The target is a CAT RNA binding domain-containing protein from Erysipelotrichaceae.

Target sequence: MDYFYLKTINNNAICATNEYHHEVIILGKAIGIKCNRSFHSLVDKKLIERVFIADNENRKYIETIIGQIPLYIIQSC

Starting binder sequence: SSLSSRSRRAARYLALAAIEVLELFSRDGSEELRRVREVAREASGISPEEVLRRLERVLPSDARDIIRYLFDKMMSS

Folding the sequences together gives this model.
């Protein structure tokens, strides 16, 4: 899963979008300093330690587009 | 019993997210982590706003920033 930078929360957390345009919070030690902070730049996966869903839906997983990633992650509401 | 299922889920998600953040950035067995786990055990019976207030009293500042941001995203329309 690729992530695209939106904004920095603090030194250890950023906001991004995934390939399906869902907002996420990404945690990583010093990721807020080390990442490329250009709008929508590709987030370096080596910096990623945890990813949270930041939607206003109470989702456990993000539904992925069929044919790219197997769909067995179910969004629950 | 007056809480919606959506509100109960948000409350649990906030508490679980706080545990994940502390496990990533704090020492195992910390007092903050123990207190956050107590909030998580109670989360199903209280509002997401009350969970946030309890978490903010025990979380260090950068964990608070992350959890506050998650709360704002979950509760926005």
């Amino acid at each position: 899963m690729d992530y695209f930078y939106l904004k920095t929360i603090n030194n250890n957390a950023i906001c991004a979008t995934n390939e399906y345009h869902h907002e996420v919070i990404i945690l990583g030690k010093a990721i807020g300093i080390k990442c490329n902070r250009s709008f929508h730049s590709l987030v370096d996966k080596k910096l990623i330690e945890r990813v949270f869903i930041a939607d206003n839906e109470n989702r456990k997983y993000i539904e992925t587009i069929i044919g790219q990633i197997p769909l067995y992650i179910i969004q629950s509401c | 019993s007056s809480l919606s299922s959506r509100s109960r889920r948000a409350a649990r998600y906030l508490a679980l997210a706080a545990i994940e953040v502390l496990e990533l950035f704090s020492r195992d067995g910390s007092e903050e982590l123990r207190r956050v786990r107590e909030v998580a055990r109670e989360a199903s019976g209280i509002s997401p706003e009350e969970v946030l207030r309890r978490l903010e009293r025990v979380l260090p500042s950068d964990a608070r920033d992350i959890i506050r941001y998650l709360f704002d995203k979950m509760m926005s329309s």

All structures here are modeled, so every effect on binding is a prediction rather than a measurement.

## Round 1

Q: In the starting binder, our first baseline, A17 rests against target F52, and Y69 covers target K7, I9, C15 and I25. How does A17S/Y69M fare?

A: The calculation disfavors it. S17 still meets F52, but M69 loses K7, and binder V21 loses target L27. Methionine may cover these strands less fully than a broad aromatic ring.

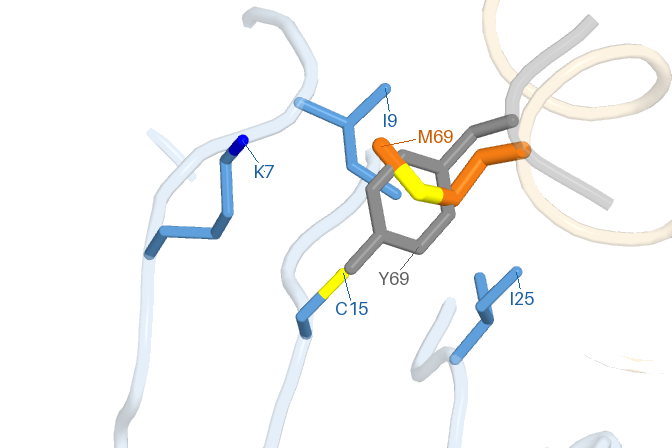
Y69M beside target K7, I9, C15 and I25, with the old side chain gray, the new one orange and target residues blue. Here and below, any dashes link polar atoms that lie close in one sampled model; the text goes by what most predictions agree on, which may be fewer bonds.

## Round 2

Q: Binder A10 has no steady partner, while K73 touches target A54 and forms a salt bridge with target E23. What follows from A10F/K73P?

A: It comes out far behind in the prediction, with no reliable placement on the target. Proline lacks the backbone NH that a helix needs and may distort helix 4, though the bulky F10 could also contribute.

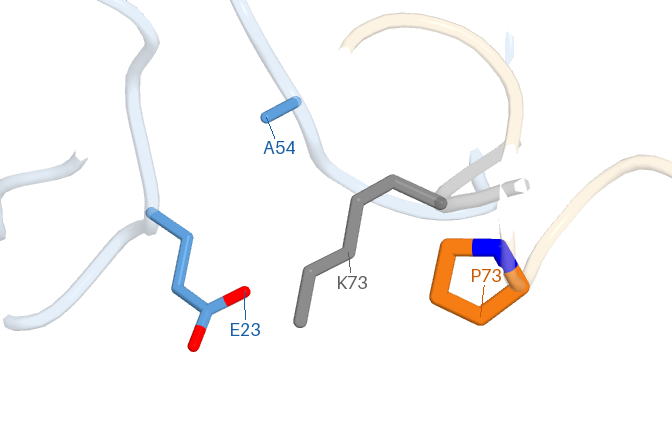
K73P overlaid on the baseline pose, near target E23 and A54.

## Round 3

Q: Binder A17 contacts target F52, and I66 sits against target A13 and L27. What does A17G/I66T do?

A: The pair is disfavored, and the model finds no convincing binding arrangement. Glycine may loosen helix 1, while threonine brings a hydroxyl to a nonpolar patch.

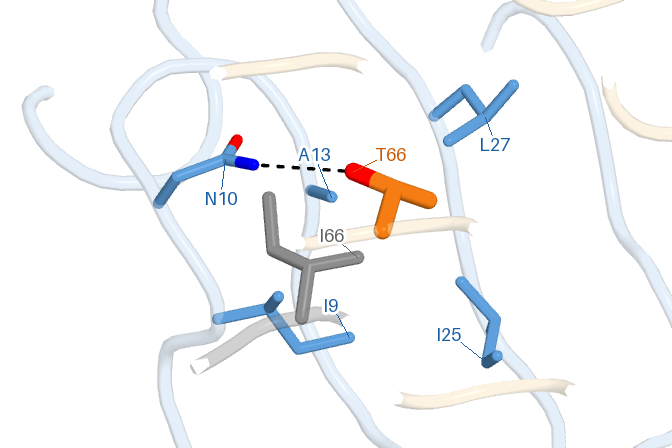
I66T among target I9, N10, A13, I25 and L27.

## Round 4

Q: Binder D65 grazes target I9 and N10, and L70 leans on target I25. How does D65L/L70V compare?

A: It falls behind in the prediction. L65 packs against I9, V70 keeps I25, and binder I66 gains target N10, so the contacts do not explain the setback.

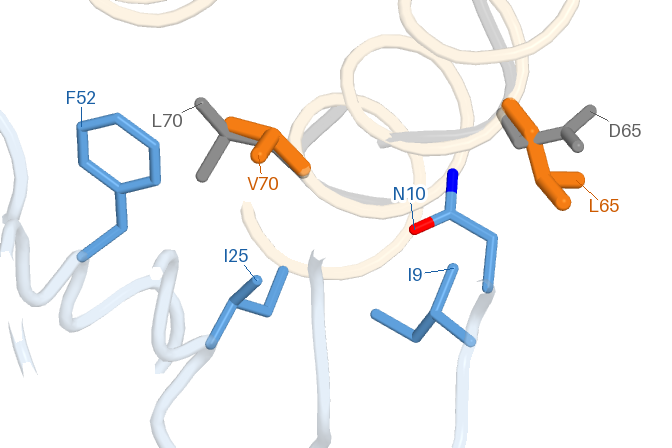
D65L/L70V with target I9, N10, I25 and F52.

## Round 5

Q: Binder Y13 hydrogen-bonds to the backbone of target I53, and F25 lies against target N12, G28 and K29. What happens with Y13E/F25L?

A: This variant is disfavored by the calculation. E13 has no lasting contact, L25 only brushes N12, and binder V21 loses target L27. Both rings probably offer reach that their replacements lack.

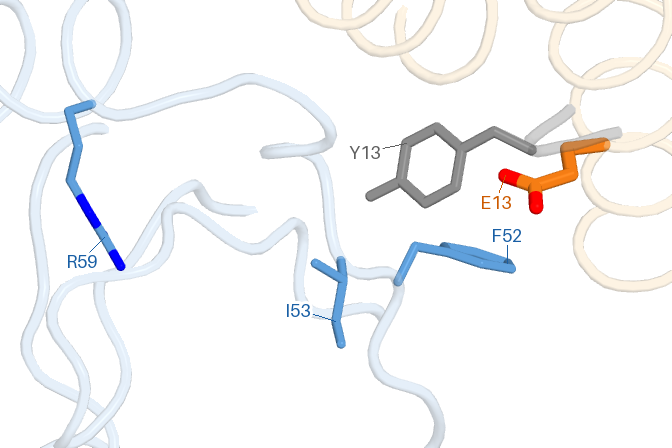
Y13E near target F52, I53 and R59.

## Round 6

Q: Binder E20 pairs with target R50 and touches target F52, while I66 meets target A13 and L27. Where does E20Q/I66S land?

A: Far behind in the prediction, without a dependable docked structure. Small, polar serine plausibly leaves the hydrophobic patch uncovered, though its effect cannot be separated from that of E20Q.

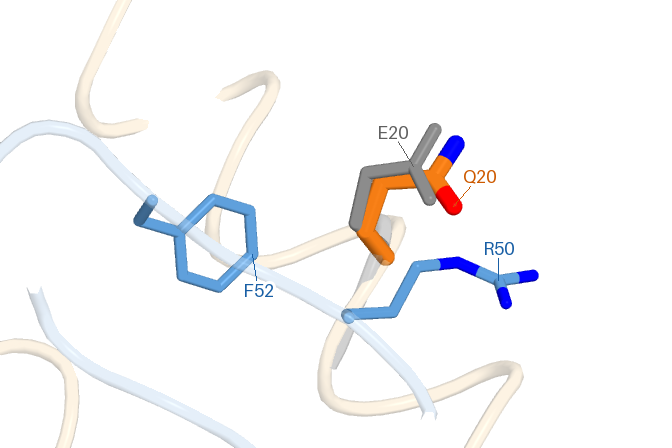
E20Q overlaid on the baseline pose, beside target R50 and F52.

## Round 7

Q: E20D/F25Y shortens the binder acid facing target R50 and F52 and adds a hydroxyl to the ring against target N12, G28 and K29. What is the result?

A: The calculation disfavors it and cannot place the binder with confidence. Aspartate suits helices less well than glutamate, and the hydroxyl may fit poorly against the target loops; either could be responsible.

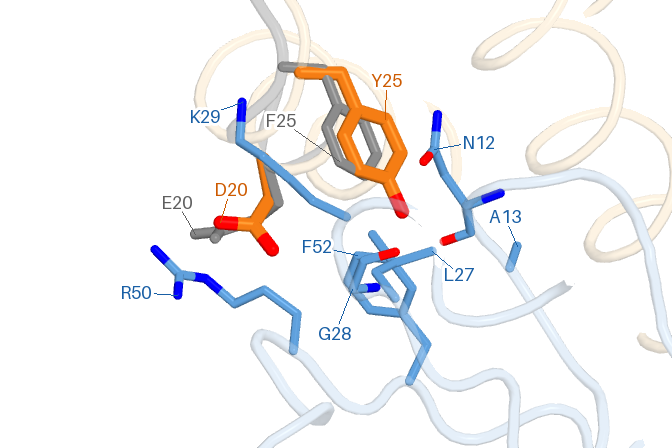
E20D/F25Y overlaid on the baseline pose, with target N12, G28, K29, R50 and F52.

## Round 8

Q: Binder L16 makes no regular target contact, and A17 touches target F52. How does L16Q/A17V do?

A: It comes out ahead in the prediction and becomes the baseline. Q16 remains unpartnered, and V17 still meets F52. Valine may fill the space beside that ring better, while glutamine may suit a position outside the interface.

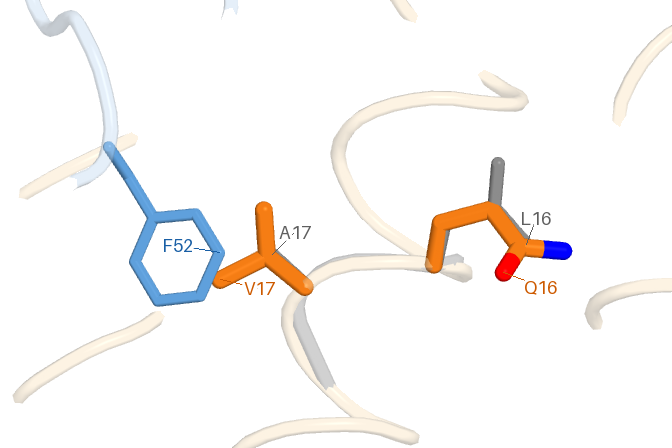
L16Q/A17V beside target F52.

## Round 9

Q: Binder Y13 now touches target Y61 as well as bonding to the target I53 backbone, and V17 contacts target F52. What does Y13F/V17A bring?

A: It is strongly disfavored by the calculation. The binder shifts: F13 only skims F52, A17 keeps it, and binder V21 gains it. Losing the tyrosine hydroxyl probably removes an anchor, perhaps compounded by the smaller side chain at 17.

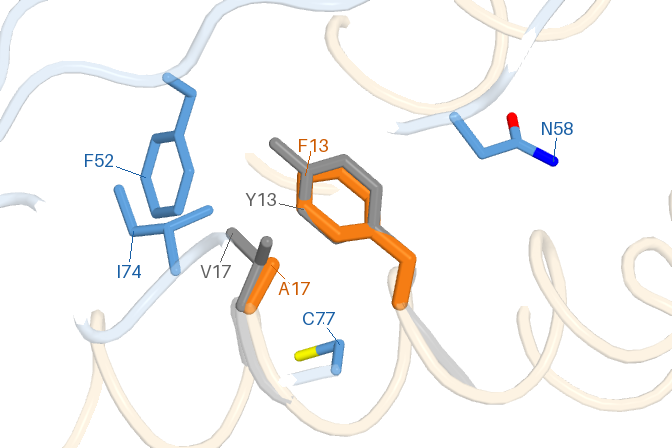
Y13F/V17A with target F52, N58, I74 and C77, the old binder overlaid on the new pose.

## Round 10

Q: Binder E20 engages target R50 and F52, and I66 covers target A13 and L27. How is E20D/I66L judged?

A: The prediction puts it far behind. D20 keeps F52 but loses the salt bridge, while L66 retains A13 and trades L27 for target I9 and I25. Binder Y13 and D62 add packing against target F52 and N10, respectively. Side-chain length and branching seem to matter even when chemistry is conserved.

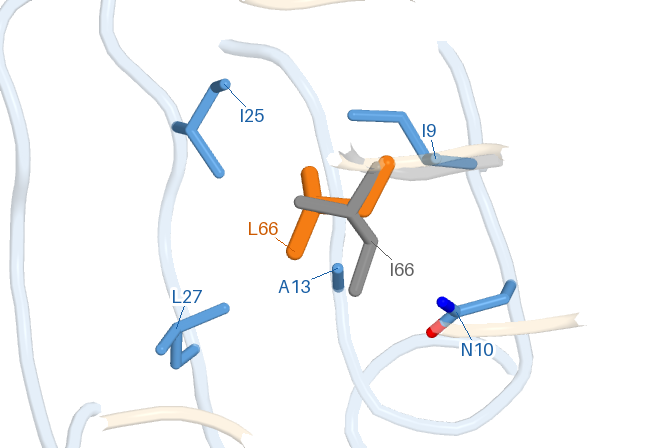
I66L among target I9, N10, A13, I25 and L27.

## Round 11

Q: Binder R9 lies against target Y61, and E20 has its salt bridge to target R50 and contact with target F52. What comes of R9S/E20V?

A: It comes out about level in the prediction, and the baseline stays. S9 touches target E63, and V20 packs against R50. The salt bridge thus appears dispensable, although R9S could be masking a cost.

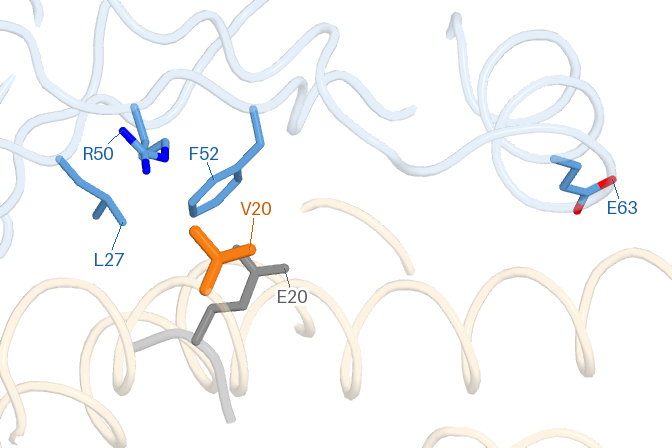
E20V with target L27, R50, F52 and E63.

## Round 12

Q: Binder D65 scarcely reaches target I9, while K73 contacts target A54 and pairs with target E23. How does D65E/K73R fare?

A: The calculation favors it, and both changes join the baseline. E65 hydrogen-bonds to target N10, and R73 preserves the lysine's contacts, including the salt bridge. Glutamate's extra methylene probably supplies the reach, though arginine's broader charged group may help too.

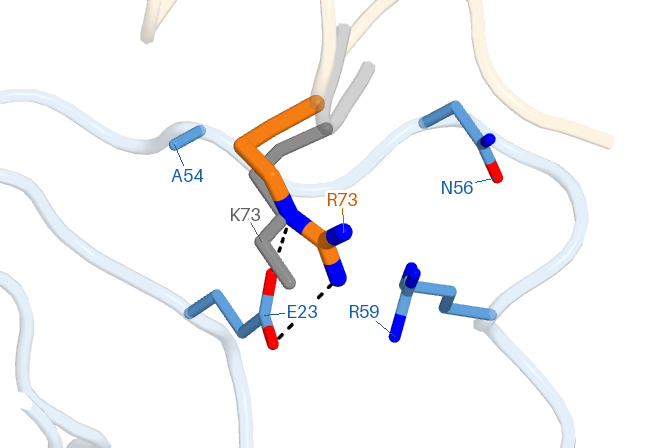
K73R near target E23, A54, N56 and R59.

## Round 13

Q: Binder I66 rests on target A13 and L27, and L70 on target I25 and A54. What is the effect of I66L/L70H?

A: It is heavily disfavored, and no trustworthy complex emerges. Polar histidine may be costly to bury here. I66L also appeared in round 10's large setback, which casts suspicion on it without isolating it.

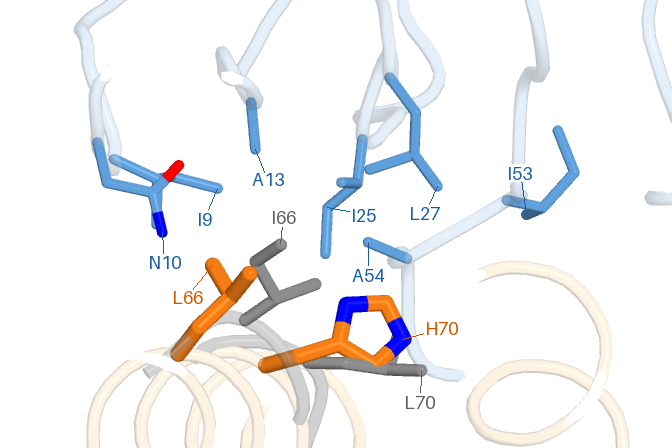
I66L/L70H overlaid on the baseline pose, with target A13, I25, L27 and A54.

## Round 14

Q: Binder L24 touches target L27, E49 and R50, while Y69 spans target K7, I9, C15 and I25. Where does L24H/Y69L stand?

A: It comes out behind in the prediction. H24 gains a hydrogen bond to E49 but loses R50, and L69 keeps only I9 and I25. Binder Y13, V21 and I66 find new contacts, but V21 loses target L27, and F25 loses target L27 and G28. The gains apparently fail to repay the lost packing.

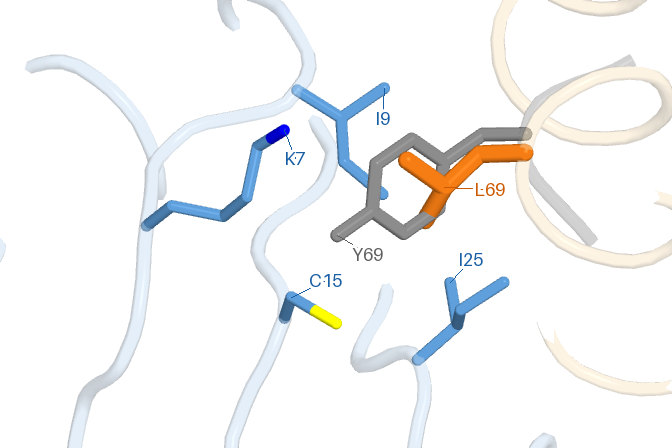
Y69L beside target K7, I9, C15 and I25.

## Round 15

Q: Binder R6 forms a salt bridge with target E57, and Y13 bonds to the backbone of target I53. What happens with R6S/Y13S?

A: The calculation disfavors the pair. Neither serine holds a target contact, and the binder moves, its F25 picking up target K29. Serine has a hydroxyl, but is presumably too short to place it where tyrosine does.

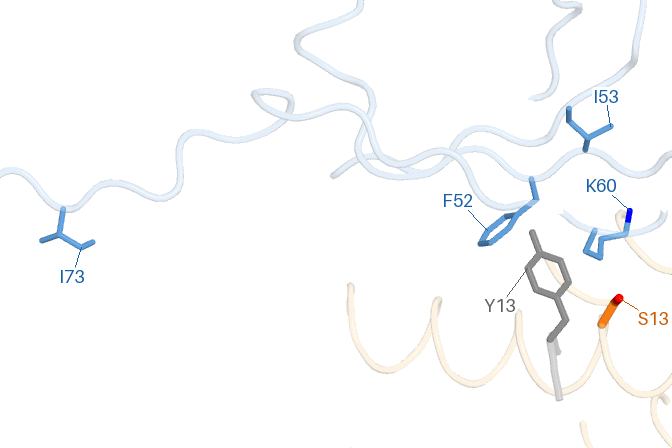
Y13S with target F52, I53, K60 and I73.

## Round 16

Q: Binder F25 sits against target N12, L27 and G28, and L70 against target I25 and A54. How does F25N/L70I compare?

A: It finishes far behind in the prediction. N25 has no stable partner, I70 keeps only I25, and binder V21 loses target L27. Reduced nonpolar packing from both helices is the likely cause.

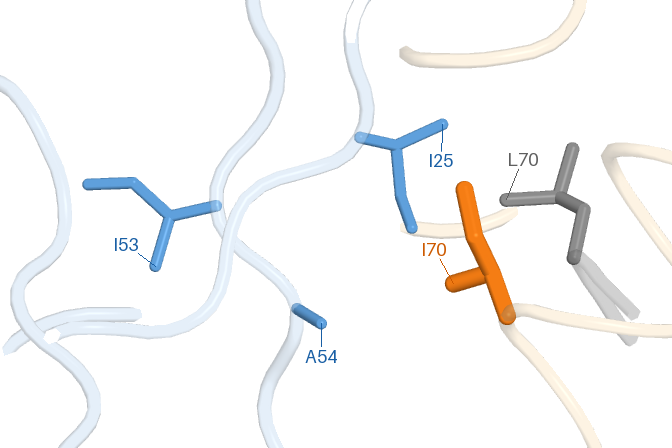
L70I near target I25, I53 and A54.

## Round 17

Q: Binder V17 meets target F52, and E65 hydrogen-bonds to target N10. What does V17I/E65H do?

A: The calculation disfavors it by a wide margin. I17 still contacts F52, but H65 merely brushes target I9 and N10. The missing hydrogen bond may explain part of this, and isoleucine could be too large beside F52.

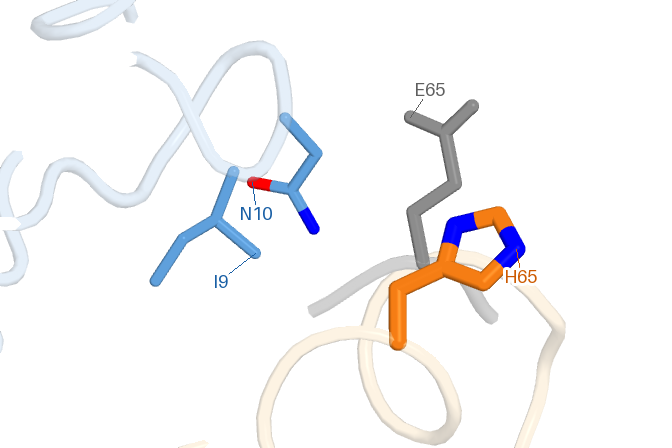
E65H beside target I9 and N10.

## The final design

The best design is the round 12 baseline, carrying L16Q/A17V/D65E/K73R. It comes out far ahead of the starting binder in the prediction, with a confidently modeled interface.

Final binder sequence: SSLSSRSRRAARYLAQVAIEVLELFSRDGSEELRRVREVAREASGISPEEVLRRLERVLPSDAREIIRYLFDRMMSS

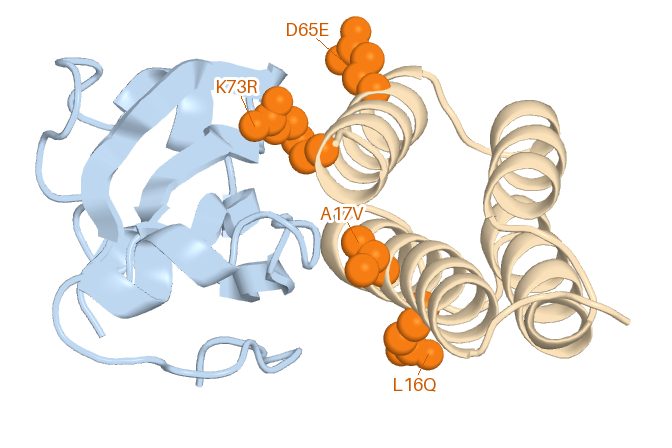
The final complex, with the target pale blue, the binder pale orange and side chains that differ from the start as orange spheres.

## What this target wants

The predictions favor two helices that lay nonpolar side chains across the target's strands, supported by polar groups with enough reach. Every change came paired with another, so preferences at single positions remain inferences.

On binder helix 1, they favor tyrosine at 13 for the backbone of target I53, valine at 17 against target F52, and phenylalanine at 25 against target N12, L27 and G28. Binder V21 and L24 also cover target L27, and R6 pairs with target E57. Position 20 accepts glutamate or, alongside R9S, valine next to target R50.

On binder helix 4, they favor isoleucine at 66 on target A13 and L27, tyrosine at 69 across target K7, I9, C15 and I25, and leucine at 70 on target I25 and A54. Flanking these, glutamate at 65 reaches target N10, and arginine at 73 pairs with target E23. The backbones of binder D62 and M74 add hydrogen bonds to target N10 and A54, respectively.

The predictions argue against replacing the binder's aromatics at 13, 25 and 69, putting polar groups at 24, 66 or 70, using aspartate at 20, or introducing proline or glycine into the contacting helices. Even exchanges between leucine and isoleucine at 66 and 70 appear only in disfavored designs, suggesting that this surface selects for shape as well as hydrophobicity.